# Nanobody substitutions against a Herbaspirillum polyketide cyclase family protein

A threonine in a glycine-rich loop marks this site, touched by all three complementarity-determining regions (CDRs) of the starting nanobody. It belongs to the target, a polyketide cyclase/dehydrase/lipid transport protein from Herbaspirillum. All structures and binding changes here are computed, not measured.

Target sequence: MSAPLPVLVLHVTLPVAAAQAYAFLADPRNMAQWASGLGQGLTQEGGAWVAEGETGKVSIRFAEPNPYGVLDHEVTLPGGARVAVPMRVVANGDAASELTFILFRQPGMDDKKFAEDAQWVMHDLQALQRLLSPPADSAGQAAAPAP

Starting nanobody: QVQLQESGGGLVAAGGSLRLSCAASGNIFRLNVMGWYRQAPGKERELVASIAEGGTTKYADSVKGRFTISRDNAKNTVYLAMASLKPEDTAVYYCAAQDQYYAYRLYVSEKDYDYWGQGTQVTVSS

Modelled complex:
Amino acid sequence: MSAPLPVLVLHVTLPVAAAQAYAFLADPRNMAQWASGLGQGLTQEGGAWVAEGETGKVSIRFAEPNPYGVLDHEVTLPGGARVAVPMRVVANGDAASELTFILFRQPGMDDKKFAEDAQWVMHDLQALQRLLSPPADSAGQAAAPAP
Amino acid sequence: QVQLQESGGGLVAAGGSLRLSCAASGNIFRLNVMGWYRQAPGKERELVASIAEGGTTKYADSVKGRFTISRDNAKNTVYLAMASLKPEDTAVYYCAAQDQYYAYRLYVSEKDYDYWGQGTQVTVSS
């Protein structure tokens, strides 16, 4: 039996309530808005969601709807490799939530490759965070006090 | 550390053929995509062709019908068969490879490649 893999627990605070974050993230049609590399998004084929592009076809199976914020999914790559993506969202107060992503270092992967994967995951989580945030003030000035 | 070693470049008359090879060695995890880029003097580097682990290919419009990319996954080697060569094909040809796991991408741009070869010169004379 193989030894446990090294792991990073990645996370981001989302500026929306957990129920809102879950509803957005649990809908596969939203995934391409924040997860880089999926092109025009996923279309449903039976029990899986698929996207096709230059590198081939990927399919994704999502966790069943649930009240626990579980957003686990499994990606099948064009070569047949399966990538498990454990994710969960939980409340962080009434108006914010915490999304976690567990990243496993695969056997044979060196530290540089693992760090690069982690950077791409964080890039996507931060894109999600921005997507769910109100637009920033473009003038660069601190917001004036409320009238 | 992964190294990419190109071979097969050289001087050829217009209308001729060349076959480039690129072998990857070292600490390879899984090469999702391998490809060829080229750069002529004073120009931006551009995609020539790419091939994914599952066999899906992409070609620049300028080489479609003349070039064929293939790969041998067991040898971690990618090939570019170039036929009907033209003087405008003159460039340094670079092998590139993506070795990603969680950051798999359906569309790959130049910035997504992890490893690059040193390049091999192809010169097509009139």
């Amino acid at each position: 039996m193989s030894a446990p893999l090294p792991v990073l627990v990645l996370h981001v605070t989302l500026p929306v309530a957990a129920a809102q974050a879950y509803a957005f993230l649990a809908d596969p049609r939203n995934m391409a808005q924040w997860a880089s590399g999926l092109g025009q998004g996923l279309t449903q084929e039976g029990g899986a969601w698929v996207a096709e592009g230059e590198t081939g076809k990927v399919s994704i199976r999502f966790a069943e709807p649930n009240p626990y914020g579980v957003l686990d999914h499994e990606v099948t790559l064009p070569g047949g490799a399966r990538v498990a993506v454990p994710m969960r969202v939980v409340a962080n107060g009434d108006a914010a939530s915490e999304l976690t992503f567990i990243l496993f270092r695969q056997p044979g992967m060196d530290d540089k490759k693992f760090a690069e994967d982690a950077q791409w995951v964080m890039h996507d989580l931060q894109a999600l965070q921005r997507l769910l945030s109100p637009p920033a003030d473009s003038a660069g000035q601190a917001a004036a006090p409320a009238p | 550390q992964v190294q990419l070693q190109e071979s097969g470049g050289g001087l050829v008359a217009a209308g001729g053929s060349l076959r480039l090879s690129c072998a990857a060695s070292g600490n390879i995890f899984r090469l999702n995509v391998m490809g060829w880029y080229r750069q002529a003097p004073g120009k931006e580097r551009e995609l020539v062709a790419s091939i994914a682990e599952g066999g899906t290919t992409k070609y620049a419009d300028s080489v479609k019908g003349r070039f064929t990319i293939s790969r041998d996954n067991a040898k971690n080697t990618v090939y570019l068969a170039m036929a009907s060569l033209k003087p405008e094909d003159t460039a340094v040809y670079y092998c590139a490879a993506q070795d990603q796991y969680y950051a798999y991408r359906l569309y790959v741009s130049e910035k997504d490649y992890d490893y690059w070869g040193q390049g091999t010169q192809v010169t097509v004379s009139s």

Numbering is sequential along each chain and follows no antibody scheme. The threonine is target Thr55. Binder Leu106, in CDR3, pairs its backbone with target Gly37, Glu54 and Thr55, while binder Lys58, in CDR2, forms a salt bridge with that glutamate. Each variant makes substitutions in the incumbent, the best binder design so far.

## 1. p.Tyr104Gly/p.Arg105Tyr

The CDR3 pair p.Tyr104Gly/p.Arg105Tyr is predicted to weaken binding and is dropped. In the incumbent, both residues hydrogen-bond to target Thr55; Tyr104 also rests against target Val58, Leu77 and Pro78, and Arg105 against target Trp120. The variant cannot be placed reliably, so lost ring packing is only a possible cause.

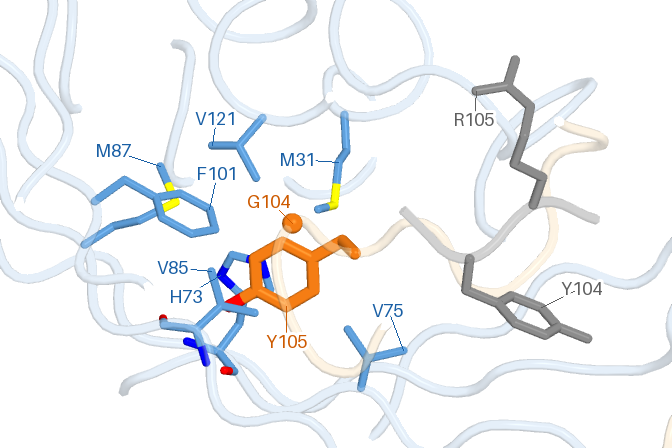
The p.Tyr104Gly/p.Arg105Tyr variant is laid onto the incumbent's pose, with old side chains gray, new ones orange and target residues, including His73, Val75 and Phe101, blue. Each close-up shows one of several predicted models, with close polar atoms joined by dashes; some don't hold up in repeat predictions, and the text doesn't count them.

## 2. p.Thr56His/p.Lys58Arg

With p.Thr56His/p.Lys58Arg in CDR2, predicted binding is essentially unchanged, and the incumbent stays. Position 56 shifts from target Glu54 to Thr55 and Gly56. Arg58 preserves the positive charge and the salt bridge to target Glu54, which may explain the tolerance.

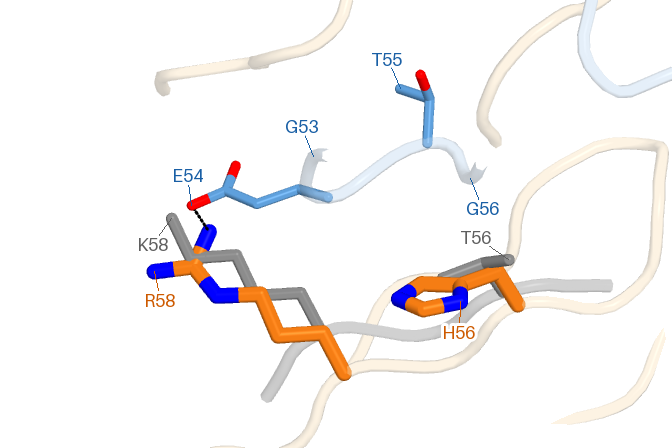
The p.Thr56His/p.Lys58Arg substitutions appear beside target Glu54, Thr55 and Gly56.

## 3. p.Tyr107Leu/p.Lys111Val

After p.Tyr107Leu/p.Lys111Val in CDR3, the modelled interface deteriorates, and neither is kept. Binder Tyr107 covers target Gly39, Gly53 and Glu54, whereas leucine retains only the glutamate, adding a backbone hydrogen bond. A flat ring may suit the exposed glycine backbones better. Position 111 makes no lasting contact either way, though an indirect effect is possible.

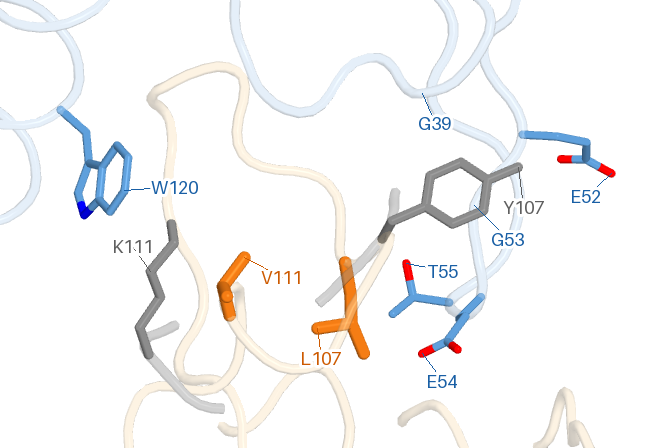
The p.Tyr107Leu/p.Lys111Val substitutions are shown with target Gly39, Gly53 and Glu54.

## 4. p.Ala52Ser

The CDR2 substitution p.Ala52Ser leaves predicted binding about level and is not adopted. Serine keeps alanine's contact with target Thr55 and adds a hydrogen bond to its backbone. That bond may merely repay the cost of stripping water from the hydroxyl.

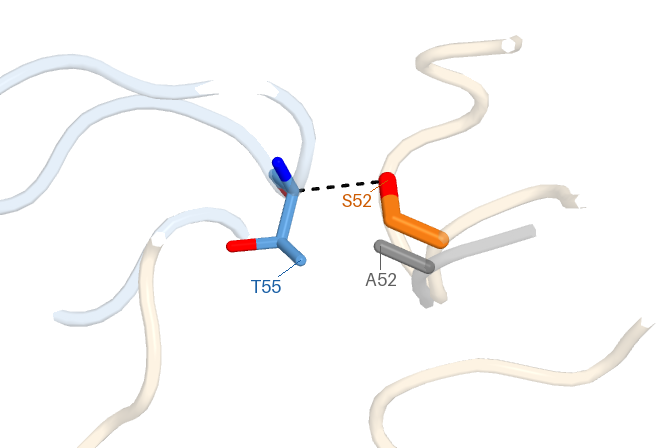
The p.Ala52Ser substitution sits beside target Thr55.

## 5. p.Val33Tyr/p.Leu106Ser

Combining p.Val33Tyr/p.Leu106Ser is predicted to weaken binding greatly, so the incumbent stands. Val33 in CDR1 originally touches target Thr55, and binder Leu106 nestles among target Leu38, Ala51 and Val58. No dependable binding geometry emerges. Crowding at 33 and a hydroxyl in nonpolar surroundings at 106 are both plausible causes.

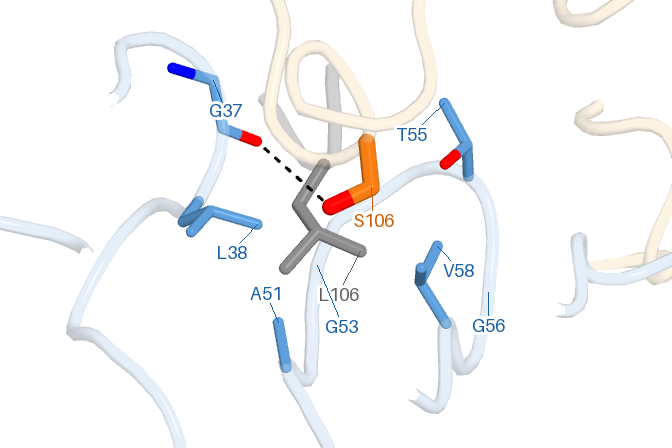
The p.Leu106Ser substitution is drawn with target Leu38, Ala51 and Val58.

## 6. p.Thr56Leu/p.Tyr102Val

Under p.Thr56Leu/p.Tyr102Val, the modelled interface holds roughly steady, and the incumbent remains. Binder Leu56 only grazes target Glu54, where threonine sat closer. In CDR3, Val102 exchanges tyrosine's contact with target Val121 for Val83, Leu103 and Gln106. Its backbone still bonds to target Asp117, a contact that needs no particular side chain and may cushion the change.

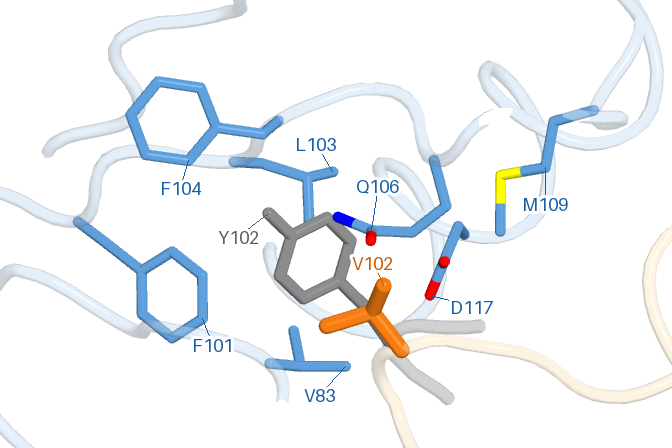
The p.Tyr102Val substitution appears among target Val83, Leu103, Gln106 and Asp117.

## 7. p.Phe29Arg

In CDR1, p.Phe29Arg is predicted to weaken binding and is discarded. Phenylalanine lies against target Gly108 and Met109, while arginine instead touches target Pro107 and bonds to its backbone. The polar contact apparently fails to make up for hydrophobic packing against methionine.

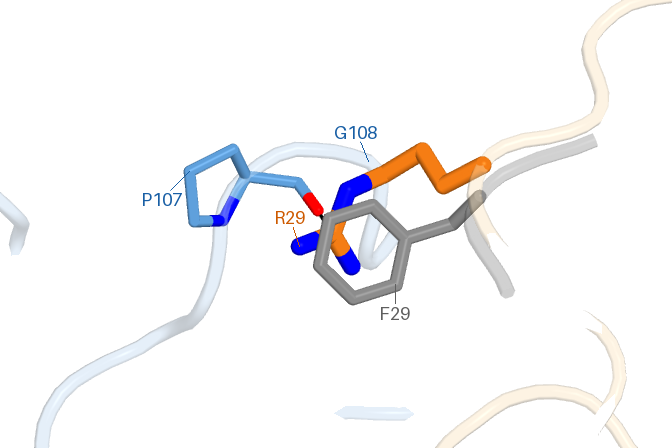
For p.Phe29Arg, the old binder is laid onto the new pose beside target Pro107 and Gly108.

## 8. p.Ala52Leu/p.Leu106Tyr

With p.Ala52Leu/p.Leu106Tyr, the modelled interface deteriorates sharply, and both are rejected. Each enlarges a residue already in close contact, Ala52 with target Thr55 and Leu106 with target Leu38 and Val58. Overcrowding is a reasonable guess, but the variant's placement is too uncertain to confirm it.

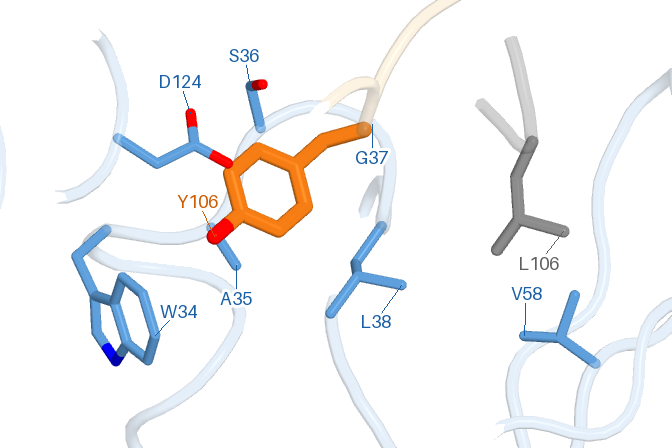
The variant carrying p.Leu106Tyr is laid onto the incumbent's pose near target Trp34, Leu38 and Val58.

## 9. p.Ala103Pro/p.Leu106Ala

The CDR3 pair p.Ala103Pro/p.Leu106Ala is predicted to strengthen binding greatly and gives a new incumbent. Binder Ala103 only brushes target Asp117, whereas proline meets target Val75. Ala106 covers less surface than leucine but keeps the backbone bonds and the contacts with target Ala51 and Val58. Between them, binder Tyr104 newly reaches target Trp34, His73 and Phe101. A stiffer, slimmer loop may seat that ring deeper, although neither substitution is tested alone.

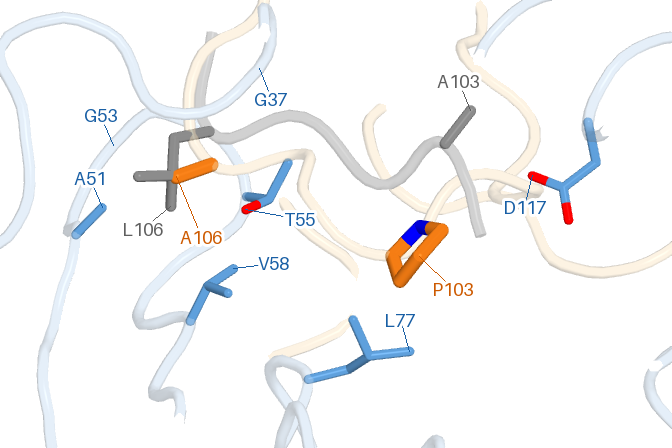
The p.Ala103Pro/p.Leu106Ala substitutions are shown with target Ala51, Val58, Leu77 and Asp117.

## 10. p.Ala52Gly

With p.Ala52Gly, the modelled interface improves, and glycine is carried forward. Alanine's packing against target Thr55 gives way to a backbone hydrogen bond with target Glu54, and binder Glu53 gains contact with target Pro78 and Gly79. Removing the methyl group probably lets CDR2 settle more comfortably.

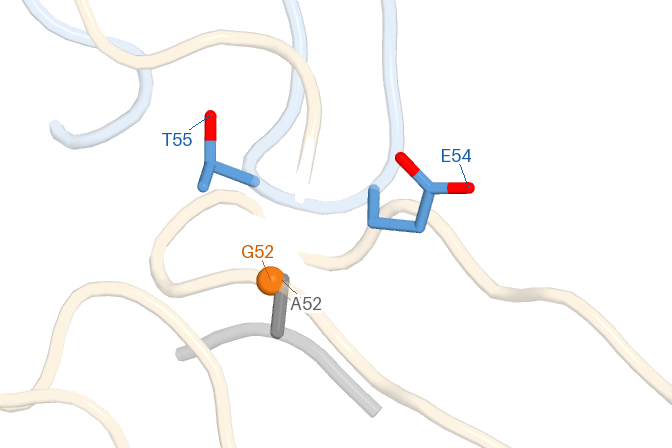
The p.Ala52Gly substitution lies next to target Glu54 and Thr55.

## 11. p.Glu53Ser/p.Tyr107Phe

The variant p.Glu53Ser/p.Tyr107Phe is predicted to weaken binding and is set aside. In CDR2, serine gives up glutamate's packing against target Pro78 and Gly79 and its bond to the latter's backbone. Binder Phe107 keeps the ring contacts but cannot form tyrosine's hydrogen bond to the backbone of target Glu52. Either loss could contribute.

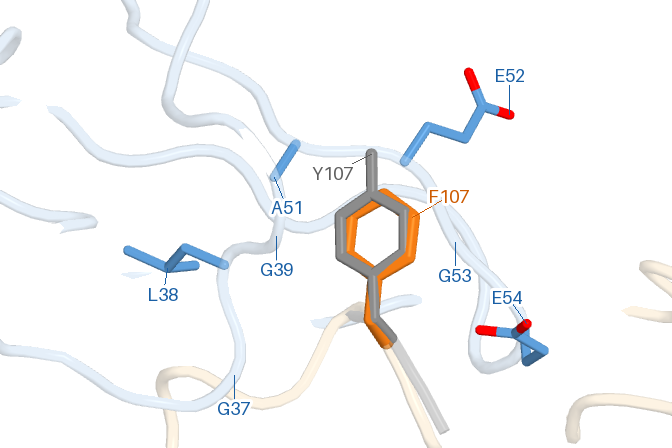
The p.Tyr107Phe substitution is drawn with target Leu38, Gly39 and Glu52.

## 12. p.Arg30Ser/p.Thr56Ile

After p.Arg30Ser/p.Thr56Ile, the modelled interface deteriorates severely, leaving the incumbent in place. Ser30 in CDR1 loses arginine's faint contact with target Leu77 and Pro78, while position 56 touches target Gly56 as before. Other contacts lapse, including binder Glu53 with target Pro78, but the small local changes do not explain so large an effect.

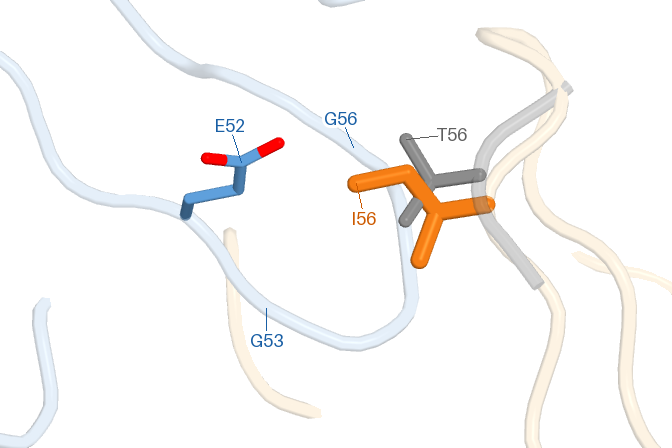
The p.Thr56Ile substitution appears near target Glu52, Gly53 and Gly56.

## 13. p.Phe29Val/p.Gln98Leu/p.Tyr107Phe

Together, p.Phe29Val/p.Gln98Leu/p.Tyr107Phe are predicted to strengthen binding, and all enter the incumbent. Val29 maintains hydrophobic contact with target Met109 and trades target Gln106 for Lys113. Leu98 in CDR3 loses glutamine's glancing contact with target Thr55. Phe107 again keeps its packing without the bond to target Glu52, suggesting that the hydroxyl is dispensable. The contacts do not reveal the source of the gain.

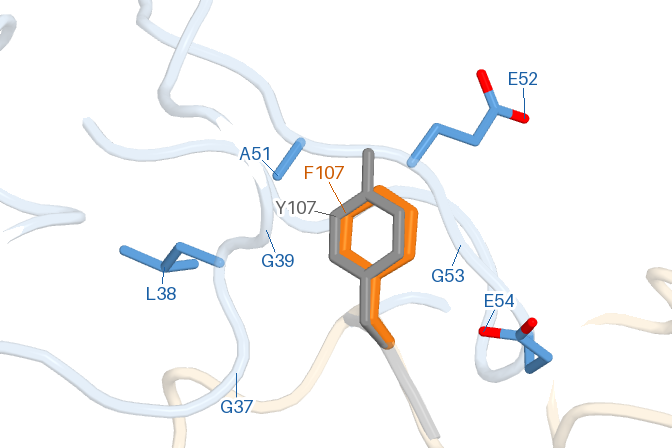
The p.Tyr107Phe substitution is shown beside target Gly37, Gly39, Glu52 and Gly53.

## 14. p.Tyr104Phe/p.Ala106Pro/p.Phe107Tyr

With p.Tyr104Phe/p.Ala106Pro/p.Phe107Tyr, the modelled interface deteriorates greatly, and none is retained. Phe104 lacks tyrosine's hydrogen bond to target His73. Pro106 loses the backbone bonds to target Gly37, Glu54 and Thr55, and binder Tyr107 merely skims that glutamate. Proline has no amide hydrogen to donate, making it a likely, though unproven, cause of the disruption.

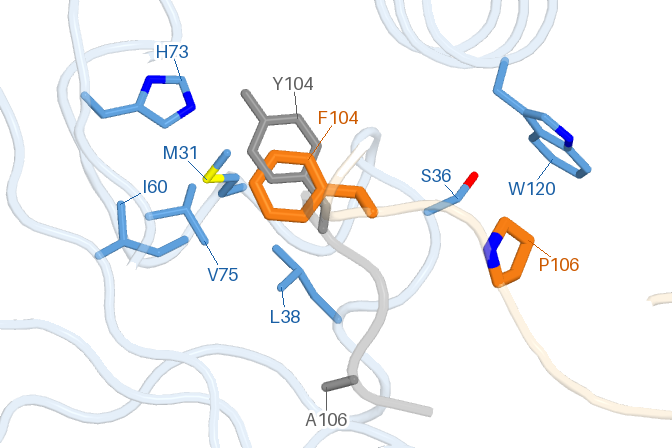
The p.Tyr104Phe/p.Ala106Pro substitutions appear with target Met31, Ser36, His73 and Trp120.

## 15. p.Arg30Gln/p.Tyr104Lys/p.Asp112Thr

The set p.Arg30Gln/p.Tyr104Lys/p.Asp112Thr is predicted to weaken binding sharply and is dropped. Binder Tyr104 fills a pocket of target Met31, Ala35, Leu38, His73, Val75 and Phe101. Lysine still bonds to the histidine but packs only against the methionine, so a slender, charged chain probably suits this largely nonpolar pocket poorly. Position 30 moves from target Leu77 to the Pro78 backbone, and position 112 in CDR3 has no stable contact before or after.

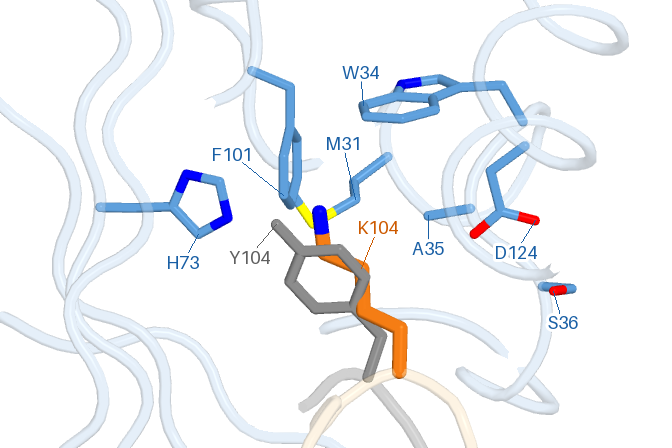
The p.Tyr104Lys substitution is drawn among target Met31, His73 and Phe101.

## 16. p.Val29Ile/p.Ser50Asn

Following p.Val29Ile/p.Ser50Asn, the modelled interface deteriorates, so the incumbent holds. Isoleucine touches target Met109 and Lys113 just as valine does, and Asn50 in CDR2 meets target Glu54 more fully than serine. Binder Gly52 gains a backbone bond to target Glu54, while binder Val33 loses target Thr55. These mixed changes offer no clear explanation.

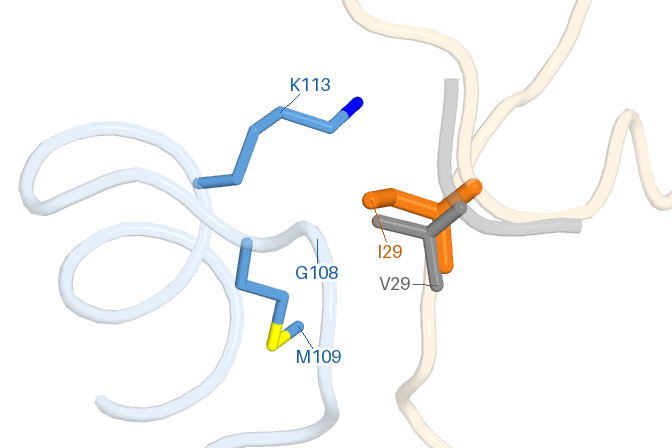
The p.Val29Ile substitution sits beside target Gly108, Met109 and Lys113.

## 17. p.Val29His/p.Tyr101Pro/p.Ala106Leu

Introducing p.Val29His/p.Tyr101Pro/p.Ala106Leu is predicted to weaken binding greatly, and none is kept. His29 scarcely reaches target Met109. Pro101 in CDR3 forfeits tyrosine's packing against target Val83, Gln106 and Met109, along with hydrogen bonds to target Gln106 and Asp117. Binder Leu106 preserves the backbone pairing, so the visible damage lies mainly at 101 and 29, though leucine's bulk may also matter.

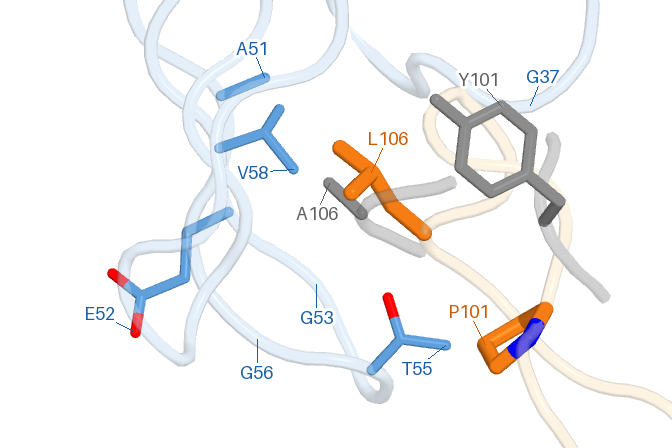
The p.Tyr101Pro/p.Ala106Leu substitutions are shown with target Gly37, Ala51, Thr55 and Val58.

## 18. p.Tyr102Met/p.Pro103Tyr

With p.Tyr102Met/p.Pro103Tyr, the modelled interface deteriorates, and the incumbent stays. Binder Tyr102 lies against target Trp120 and Val121 and hydrogen-bonds to target Ser36 and Asp124, whereas methionine makes only light contact. Tyr103 reaches beyond target Val75 to Val83, Val85 and Phe101, which apparently cannot offset losing the neighbouring tyrosine, proline's rigidity or both.

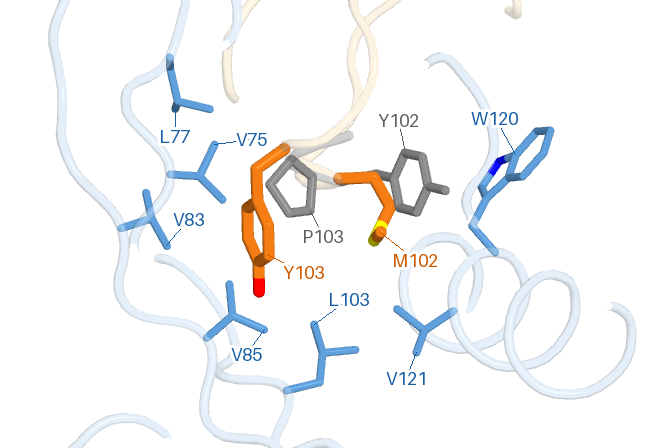
The p.Tyr102Met/p.Pro103Tyr substitutions appear among target Val75, Val83, Val85 and Trp120.

## What this target wants from a binder

The best predicted design is variant 13, carrying p.Phe29Val/p.Ala52Gly/p.Gln98Leu/p.Ala103Pro/p.Leu106Ala/p.Tyr107Phe. Its interface is modelled with confidence and improves greatly on the start.

Final nanobody: QVQLQESGGGLVAAGGSLRLSCAASGNIVRLNVMGWYRQAPGKERELVASIGEGGTTKYADSVKGRFTISRDNAKNTVYLAMASLKPEDTAVYYCAALDQYYPYRAFVSEKDYDYWGQGTQVTVSS

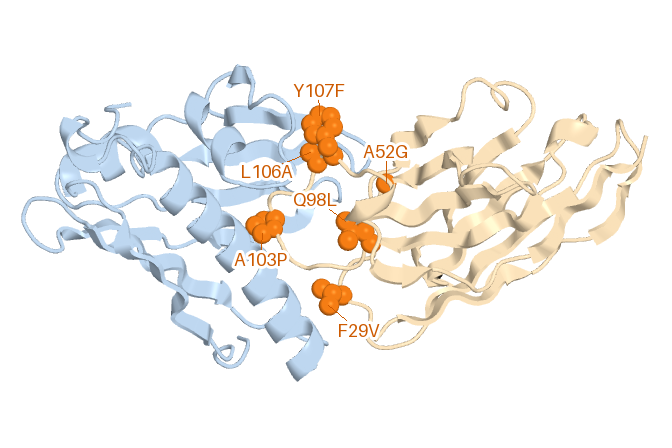
The final complex shows the target in pale blue and the binder in pale orange, with side chains that differ from the start as orange spheres.

The predictions favor an interface carried by CDR3. Binder Tyr104 fills the pocket around target His73, Tyr101 reaches target Gln106, and Tyr102 spans target Ser36 and Asp124, each combining ring packing with hydrogen bonding. Proline at 103 and alanine at 106 are favored as a pair, with the backbone at 106 bonded to target Gly37, Glu54 and Thr55. An aromatic ring at 107 covers the nearby target glycines.

Around this core, the models favor glycine at binder position 52 and a hydrophobic residue such as valine at 29, while retaining Arg30, Glu53 and a positive charge at 58. They disfavor arginine at 29 and, on the less certain evidence of combined substitutions, bulk at 33, 52 or 106, serine at 106, proline at 101 or 106, and loss of the tyrosine at 104.